A phenylalanine in a β-strand of the target, a SnoaL-like domain protein from Roseobacteraceae, marked the middle of the binding site. A 69-residue minibinder paired its second strand with that strand, backbone to backbone, and reached across to a neighboring target helix.

Target sequence: MTSRIETFLASLSDLDQATTLITEDAKFIAVRAETYADLPLYGTYTGSEGLRAFIAALRQHFDTQSFVVDDVIENDTTGAAFGRFEHIIRQTRKTFRSHWALKTTFHKGKLSSYHFYEDTAALEEAMNQRTTSKETLS

Starting binder sequence: MKFYEIEITKPMTSEEMFEYVEELRKEVKEENPGARVSLQIFRRKGTALVLIFVDGKKPMELRFKIKED

Computed backbone of the complex, before any changes:
């Protein structure tokens, strides 16, 4: 029950602990590496300062309801995890549900890179203040 | 709110576990009006670890035995 990925994800509630689990220049990519004004959280965050900024931004924009880790595959240098989450978008009050994937790398037991993937279409819909049909069959 | 580590020793299915924790989330929310209550769930074959956070405090931890299908 103690993969490095799961240990790191659980530590995010205590960033003093979480920052001890990463390399000095660890790279965190939130879905896309570039920053977009209308896509909150997306971008690249580096090191302990970057991790703290990412988590702060997450809490500012999303009211997380649940975060589920369904599967983990990990060896000494590389990890992958898959799951589901539900957030309420603070600006629109809409629910953002997505499956997610995470790719990580490790250097001497510490997390060195973190690339998180999600359903960007679901985010776009949840950021839109218009009502979206749940199912459209033509 | 006190933080506890709890082991649920009676095995259940994943569906039963999700129903159990959602009901518990509702109870925690009712006991802490206005608080943010979130779940973090780590699934493995045969077990699950559930963390329940109230406004970012140390979580309540529940460990489940999960029946395989």
């Amino acid at each position: 029950m103690t993969s490095r990925i799961e240990t790191f994800l659980a530590s995010l509630s205590d960033l003093d602990q979480a920052t001890t689990l990463i390399t000095e220049d660890a790279k965190f990519i939130a879905v896309r590496a570039e920053t977009y004004a209308d896509l909150p959280l997306y971008g690249t965050y580096t090191g302990s300062e970057g991790l703290r900024a990412f988590i702060a931004a997450l809490r500012q924009h999303f009211d997380t309801q649940s975060f589920v880790v369904d599967d983990v595959i990990e060896n000494d240098t590389t990890g992958a995890a898959f799951g589901r989450f539900e957030h309420i978008i603070r600006q629109t009050r809409k629910t953002f549900r997505s499956h997610w994937a995470l790719k990580t790398t490790f250097h001497k037991g510490k997390l060195s890179s973190y690339h998180f993937y999600e359903d960007t279409a679901a985010l776009e819909e949840a950021m839109n203040q218009r009502t979206t049909s749940k199912e459209t069959l033509s | 709110m006190k933080f506890y580590e709890i082991e649920i020793t009676k095995p259940m299915t994943s569906e039963e576990m999700f129903e159990y924790v959602e009901e518990l989330r509702k109870e925690v929310k009712e006991e802490n009006p206005g608080a943010r209550v979130s779940l973090q769930i780590f699934r493995r074959k045969g077990t699950a670890l559930v963390l329940i956070f109230v406004d970012g405090k140390k979580p309540m931890e529940l460990r489940f035995k999960i029946k395989e299908d």

Each mutant was made by swapping binder residues in the reference, the best design so far. All structures and binding changes were computed, and none was checked by experiment.

## Mutant 1: Phe18 to Tyr, Gln40 to Glu

Phe18, in the binder's first helix, rested on target Val68, while Gln40, in the pairing strand, hydrogen-bonded to the backbone of target Leu9. The predicted verdict was much weaker binding, and no reliable complex emerged. Glutamate cannot donate a hydrogen bond as glutamine can, and tyrosine adds a polar group near a hydrophobic contact, so either might have been responsible.

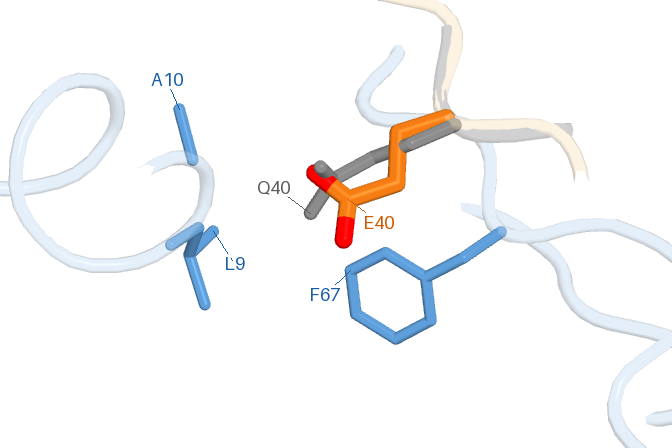
Gln40 to Glu, with the old side chain gray, the new one orange, and target Leu9, Ala10 and Phe67 blue. In every panel, a dashed line is a polar contact in that particular model; the text follows the consensus of the predictions, so the two can differ.

## Mutant 2: Thr47 to Ile

Thr47, in the binder's third strand, had no lasting contact with the target. The swap was computed to be unfavorable. Isoleucine made none either, so the contacts left the loss unexplained.

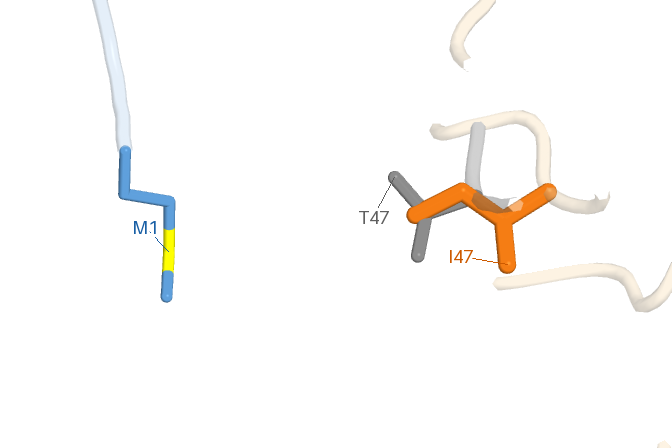
Thr47 to Ile, with target Met1.

## Mutant 3: Arg36 to Leu, Leu39 to Lys

The binder's loop residue Arg36 lay against target Asp63, near the like charges of target Arg59 and Arg90. Leu39 paired with the backbone of target Gln65 and Phe67 and touched Ser66 between them. Together, the swaps hurt predicted binding. Packing and pairing survived and the repulsion disappeared, so the cost may have come from placing lysine's charge at a hydrophobic position.

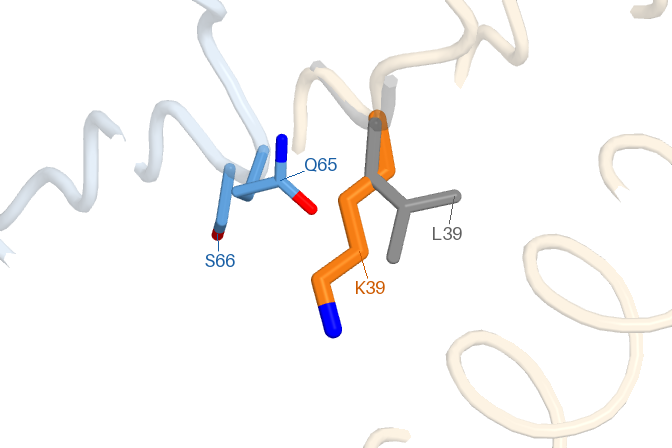
Leu39 to Lys, with target Gln65 and Ser66.

## Mutant 4: Phe18 to Ala, Leu39 to Arg

Phe18 and Leu39 covered target Val68 and Ser66, respectively. With both swapped, the binder was expected to grip far more loosely than the reference. It could not be placed with confidence, perhaps because hydrophobic cover was lost at both positions.

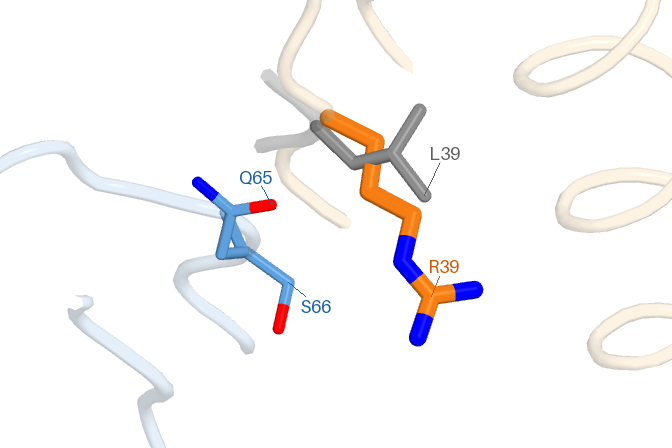
Leu39 to Arg, laid onto the earlier design's pose, with target Gln65 and Ser66.

## Mutant 5: Gln40 to Leu, Ile41 to Val

Gln40 bonded to the backbone of target Leu9, while Ile41 paired with target Phe67 and Val69 and leaned on Val68 between them. Predicted binding held about steady, and the starting design remained the reference. Leu40 traded the hydrogen bond for contact with target Ala10 and Phe67, and Val41, β-branched like isoleucine, kept the old contacts. The swaps may each have been neutral or may have offset one another.

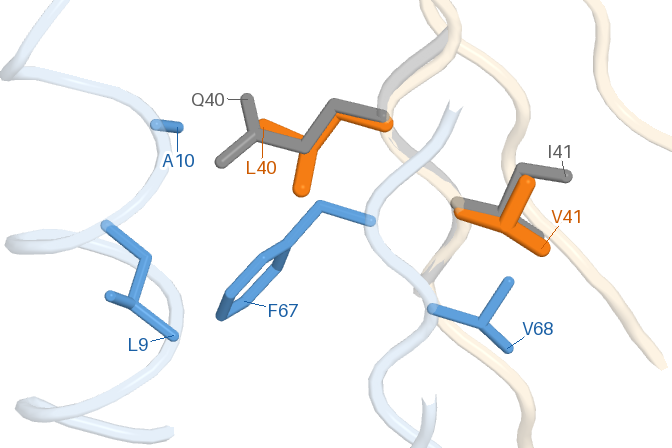
Ile41 to Val and Gln40 to Leu, with target Leu9, Ala10, Phe67 and Val68.

## Mutant 6: Arg36 to Gln

Arg36 touched target Asp63 while holding its positive charge near target Arg59 and Arg90. Glutamine was predicted to be favorable, and this mutant became the reference. Gln36 kept the Asp63 contact and hydrogen-bonded to target Arg90. The neutral amide probably helped by turning a repelling neighbor into a partner.

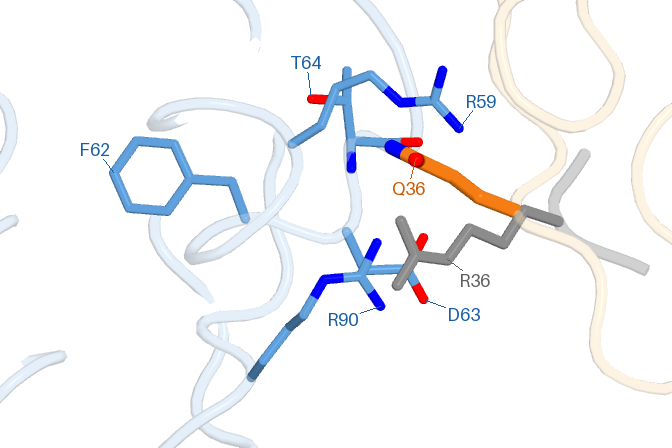
Arg36 to Gln, with target Arg59, Asp63, Thr64 and Arg90.

## Mutant 7: Ile41 to Trp

Ile41 sat on target Val68, amid the backbone pairing. This swap badly hurt modelled binding. No dependable arrangement was found, suggesting that the bulky indole did not fit where the strands met.

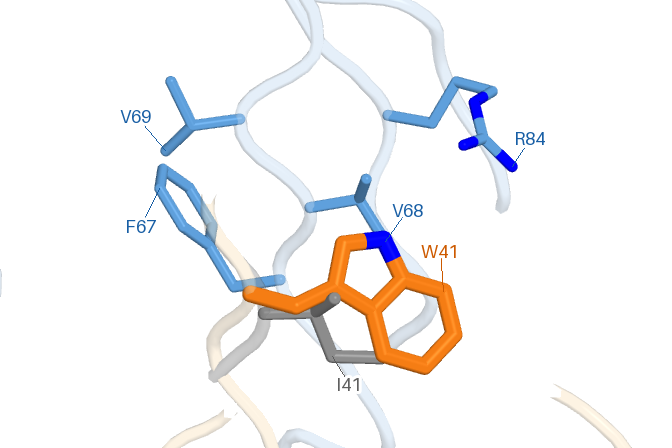
Ile41 to Trp, with target Phe67, Val68, Val69 and Arg84.

## Mutant 8: Phe18 to Arg, Arg44 to Tyr

Phe18 touched target Val68, and Arg44, at the end of the pairing strand, formed a salt bridge with target Glu6 and a hydrogen bond with target Thr2. After these swaps, the predicted grip was far looser than the reference's. The complex was uncertain, but a charge at a hydrophobic contact and a lost salt bridge were both plausible causes.

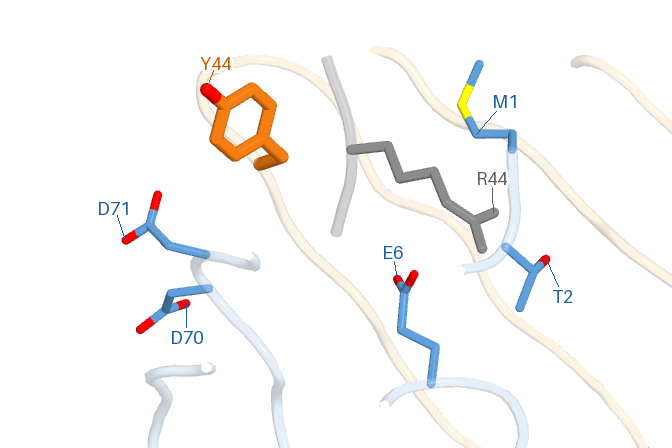
Arg44 to Tyr, with target Met1, Thr2, Glu6 and Asp70.

## Mutant 9: Leu39 to Glu

Leu39 lay over target Ser66 and paired with target Gln65 and Phe67. Computed binding worsened greatly. Glu39 kept these contacts and even hydrogen-bonded to Ser66, but binder Ser38 lost touch with target Thr64. The new bond probably could not repay the cost of stripping water from a carboxylate.

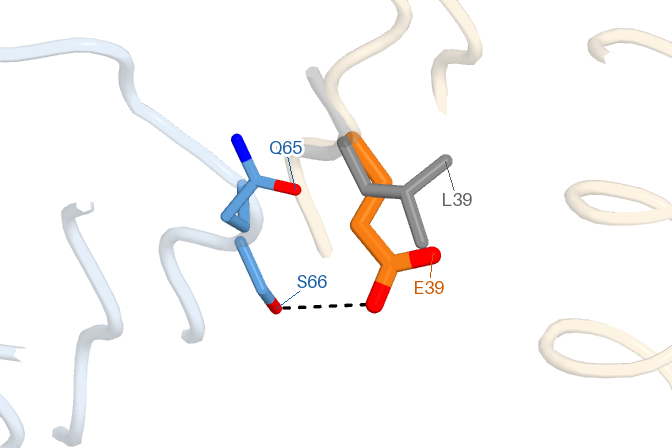
Leu39 to Glu, with target Gln65 and Ser66.

## Mutant 10: Ile41 to Met, Arg44 to Thr

Ile41 met target Val68, while Arg44 engaged target Thr2 and Glu6. The pair of swaps was strongly unfavorable in the prediction and gave no trustworthy complex. Methionine lacks the β-branching that suits a strand, and threonine cannot form a salt bridge; either could have mattered.

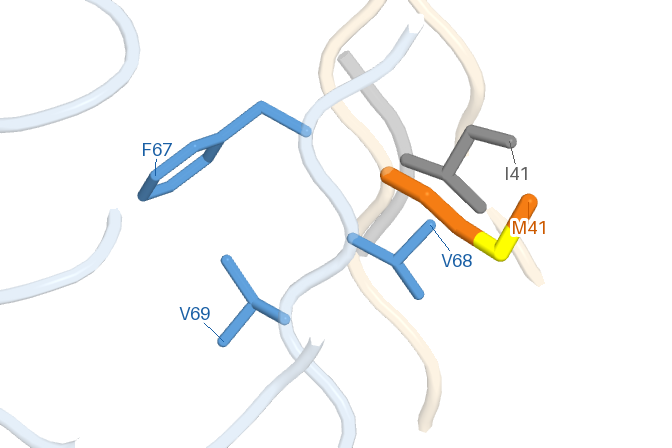
Ile41 to Met, laid onto the earlier design's pose, with target Phe67, Val68 and Val69.

## Mutant 11: Phe42 to Tyr, Phe53 to Tyr

Phe42, in the pairing strand, nestled among target Glu6, Leu9, Ala10 and Val69, and Phe53, in the third strand, touched target Ser13. The added hydroxyls hurt predicted binding. Tyr53 kept its contact, but Tyr42 exchanged packing against Leu9 and Ala10 for a hydrogen bond to the Ala10 backbone, and binder Gln40 lost its bond to Leu9. A hydroxyl may have unsettled this largely nonpolar patch, although neither swap was isolated.

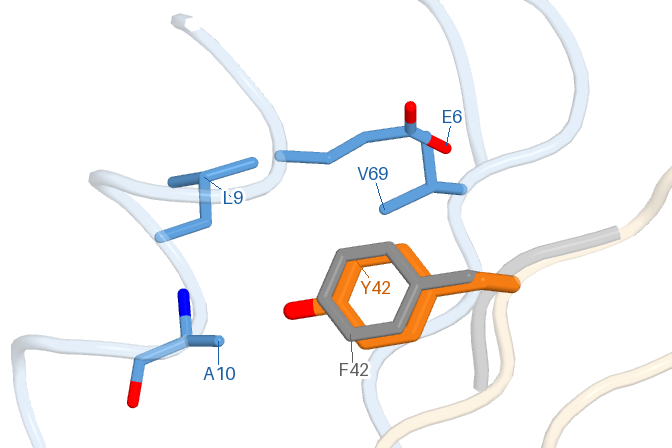
Phe42 to Tyr, with target Glu6, Leu9, Ala10 and Val69.

## Mutant 12: Gln36 to Arg, Arg43 to Asn

Gln36 touched target Asp63 and bonded to target Arg90. Arg43, in the pairing strand near target Arg84, lay along target Val68 and Asp70 and formed a salt bridge with the latter. Once both were swapped, the binder was expected to hold more loosely. Arg36 again faced the like charge of Arg90, and Asn43 kept only the backbone bond to target Val69, so both swaps probably contributed.

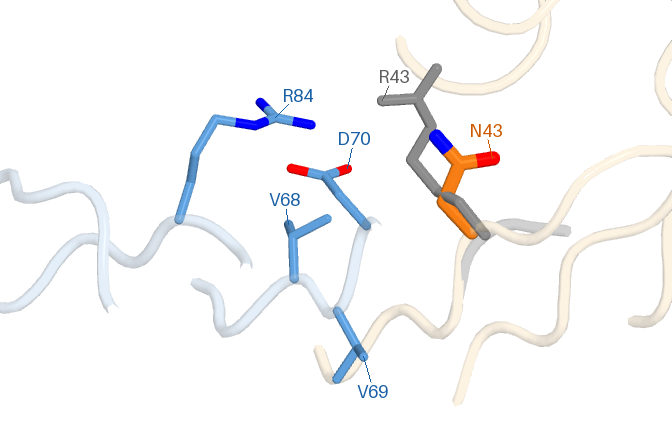
Arg43 to Asn, with target Val68, Val69, Asp70 and Arg84.

## Mutant 13: Gln36 to Tyr, Arg44 to Tyr

At opposite ends of the pairing strand, Gln36 bonded to target Arg90, and Arg44 to target Thr2 and Glu6. The computed verdict was far worse binding, with no convincing placement of the binder. Aromatic rings may have been poor substitutes for one or both polar anchors.

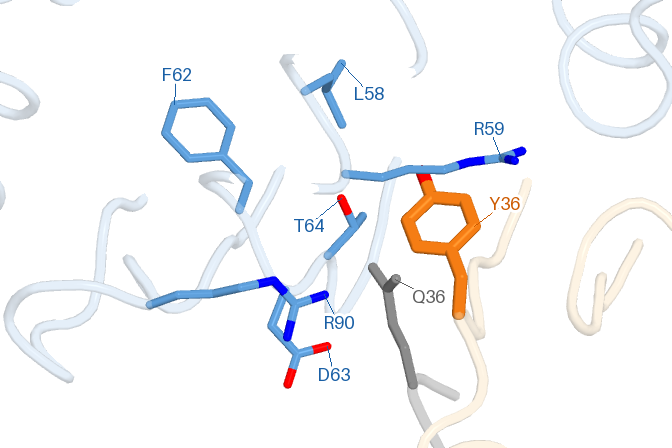
Gln36 to Tyr, with target Arg59, Asp63, Thr64 and Arg90.

## Mutant 14: Arg25 to Lys, Leu39 to Ile

Arg25, in the binder's first helix, lay against target Gln65 and hydrogen-bonded to it, while Leu39 covered target Ser66. These swaps were predicted to be unfavorable. Lys25 bonded to both the side chain and backbone of Gln65 but no longer packed against it. Ile39 kept leucine's contacts, yet binder Ser38 parted from target Thr64. Shape apparently mattered even with charge and hydrophobicity conserved.

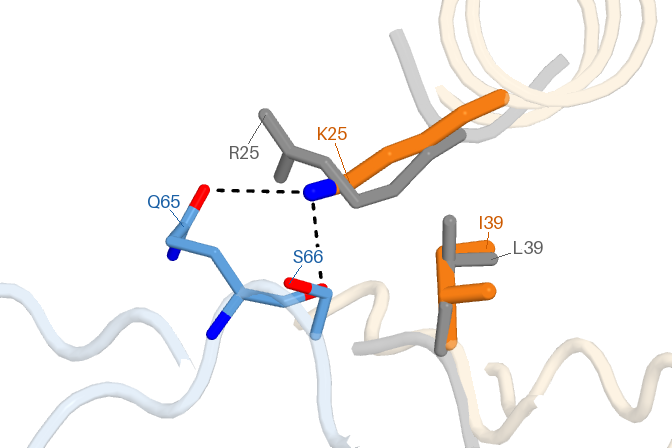
Leu39 to Ile and Arg25 to Lys, with target Gln65 and Ser66.

## Mutant 15: Phe18 to Tyr, Phe42 to Glu

Phe18 rested on target Val68, and Phe42 bridged target Val69 and the neighboring target helix. Taken together, the swaps severely hurt predicted binding and left the complex uncertain. Glutamate would remove a hydrophobic ring and put a negative charge near target Glu6, a likely penalty, though Tyr18 may have added to it.

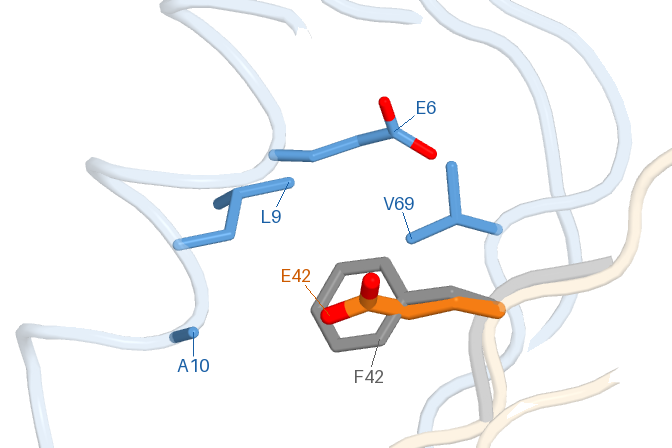
Phe42 to Glu, laid onto the earlier design's pose, with target Glu6, Leu9, Ala10 and Val69.

## Mutant 16: Arg43 to Gln

Arg43 stretched across target Val68 to its salt bridge with target Asp70. With glutamine there, the modelled grip was looser than the reference's. Gln43 kept the backbone pairing and hydrogen-bonded to Asp70, but lost the packing and the salt bridge. These seemingly outweighed any repulsion from target Arg84.

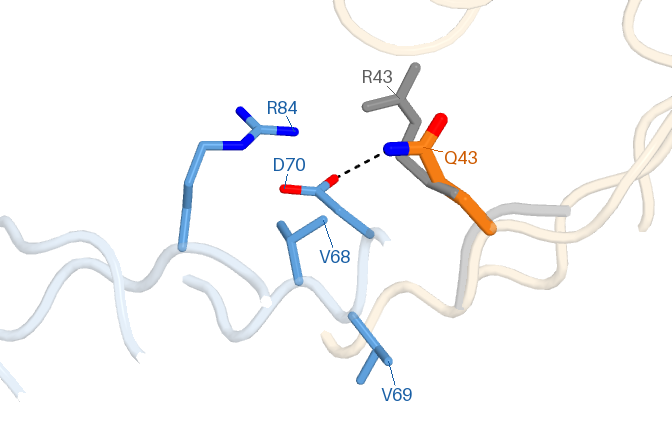
Arg43 to Gln, with target Val68, Val69, Asp70 and Arg84.

## Mutant 17: Asp55 to Ile

Asp55, in a binder loop, hydrogen-bonded through its backbone to target Arg59. Predicted binding worsened sharply. The binder took a different pose, with Ile55 against target Ile73, Glu74 and Gly79. An acidic loop near Arg59 may have helped set the original orientation.

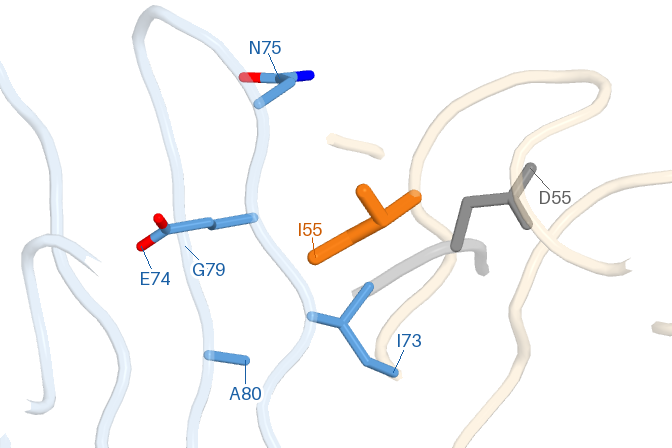
Asp55 to Ile, with the old binder laid onto the new pose, beside target Ile73, Glu74 and Gly79.

## Mutant 18: Met1 to Asn, Val37 to Thr

The binder's terminal Met1 had no persistent target contact, and Val37, in the pairing strand, only grazed target Thr64 and Gln65. The swaps were computed to be unfavorable. Contacts at both positions were unchanged, but binder Phe18 left target Val68 and binder Arg25 gained a bond to the Gln65 backbone. This suggested an indirect effect on the binder's helix.

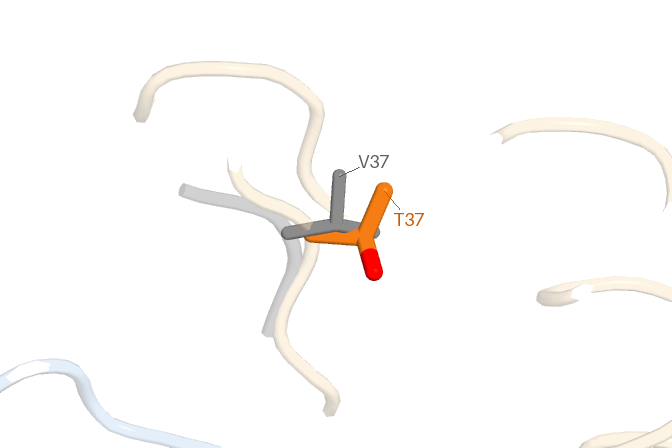
Val37 to Thr, with no target residue near enough to be drawn.

## Mutant 19: Gln40 to Leu, Phe53 to Asn

Gln40 bonded to the backbone of target Leu9, and Phe53 lay against target Ser13. These swaps helped predicted binding, and the mutant became the reference. Leu40 settled against target Ala10 and Phe67, Asn53 only brushed Ser13, and binder Asp55 gained a salt bridge with target Arg59. Leucine plausibly suited that nonpolar surface, but it had brought no net gain alongside Val41, so neither swap could be credited alone.

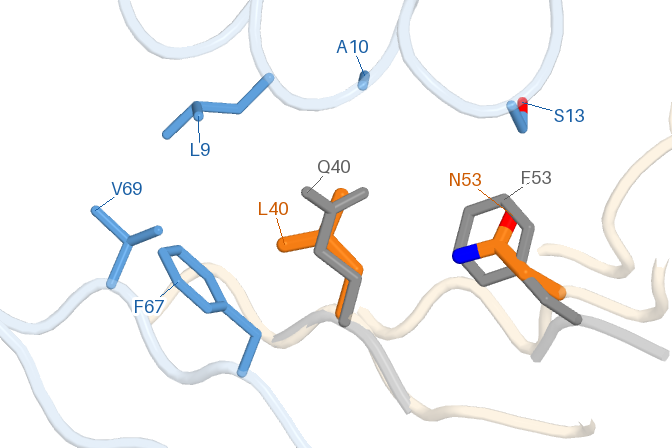
Gln40 to Leu and Phe53 to Asn, with target Leu9, Ala10, Ser13 and Phe67.

## What the predictions favored

Mutant 19 was the best design overall. It carried Arg36 to Gln, Gln40 to Leu and Phe53 to Asn, and was predicted to bind far better than the start, with a confidently modelled interface.

Final binder sequence: MKFYEIEITKPMTSEEMFEYVEELRKEVKEENPGAQVSLLIFRRKGTALVLINVDGKKPMELRFKIKED

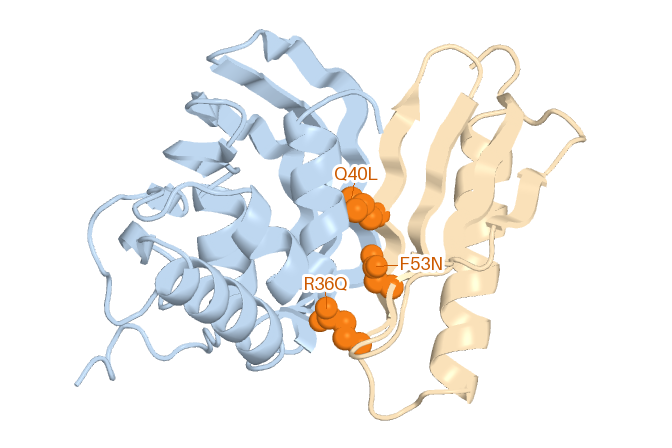
The final complex, with the target pale blue, the binder pale orange, and side chains that differ from the start as orange spheres.

The predictions favored a binder strand pairing through positions 39, 41 and 43 with target Gln65, Phe67 and Val69. Hydrophobic binder residues surrounded that seam: Leu39 over target Ser66, Phe18 and a β-branched residue at 41 over target Val68, and Phe42 against the target helix. Leu40, beside target Ala10 and Phe67, was favored in combination with Asn53.

At the rim, the preferred binder residues matched their polar neighbors: neutral Gln36 by target Arg90, Arg25 by target Gln65, Arg43 by target Asp70, Arg44 by target Glu6, and Asp55 by target Arg59.

Single swaps argued against arginine at 36, glutamate at 39, tryptophan at 41, glutamine at 43, and isoleucine at 47 or 55. Replacing Phe18, Arg25, Phe42 or Arg44 also accompanied weaker predicted binding, although these were changed only in double mutants. An extra hydrogen bond was generally a poor trade where it cost existing packing or a salt bridge.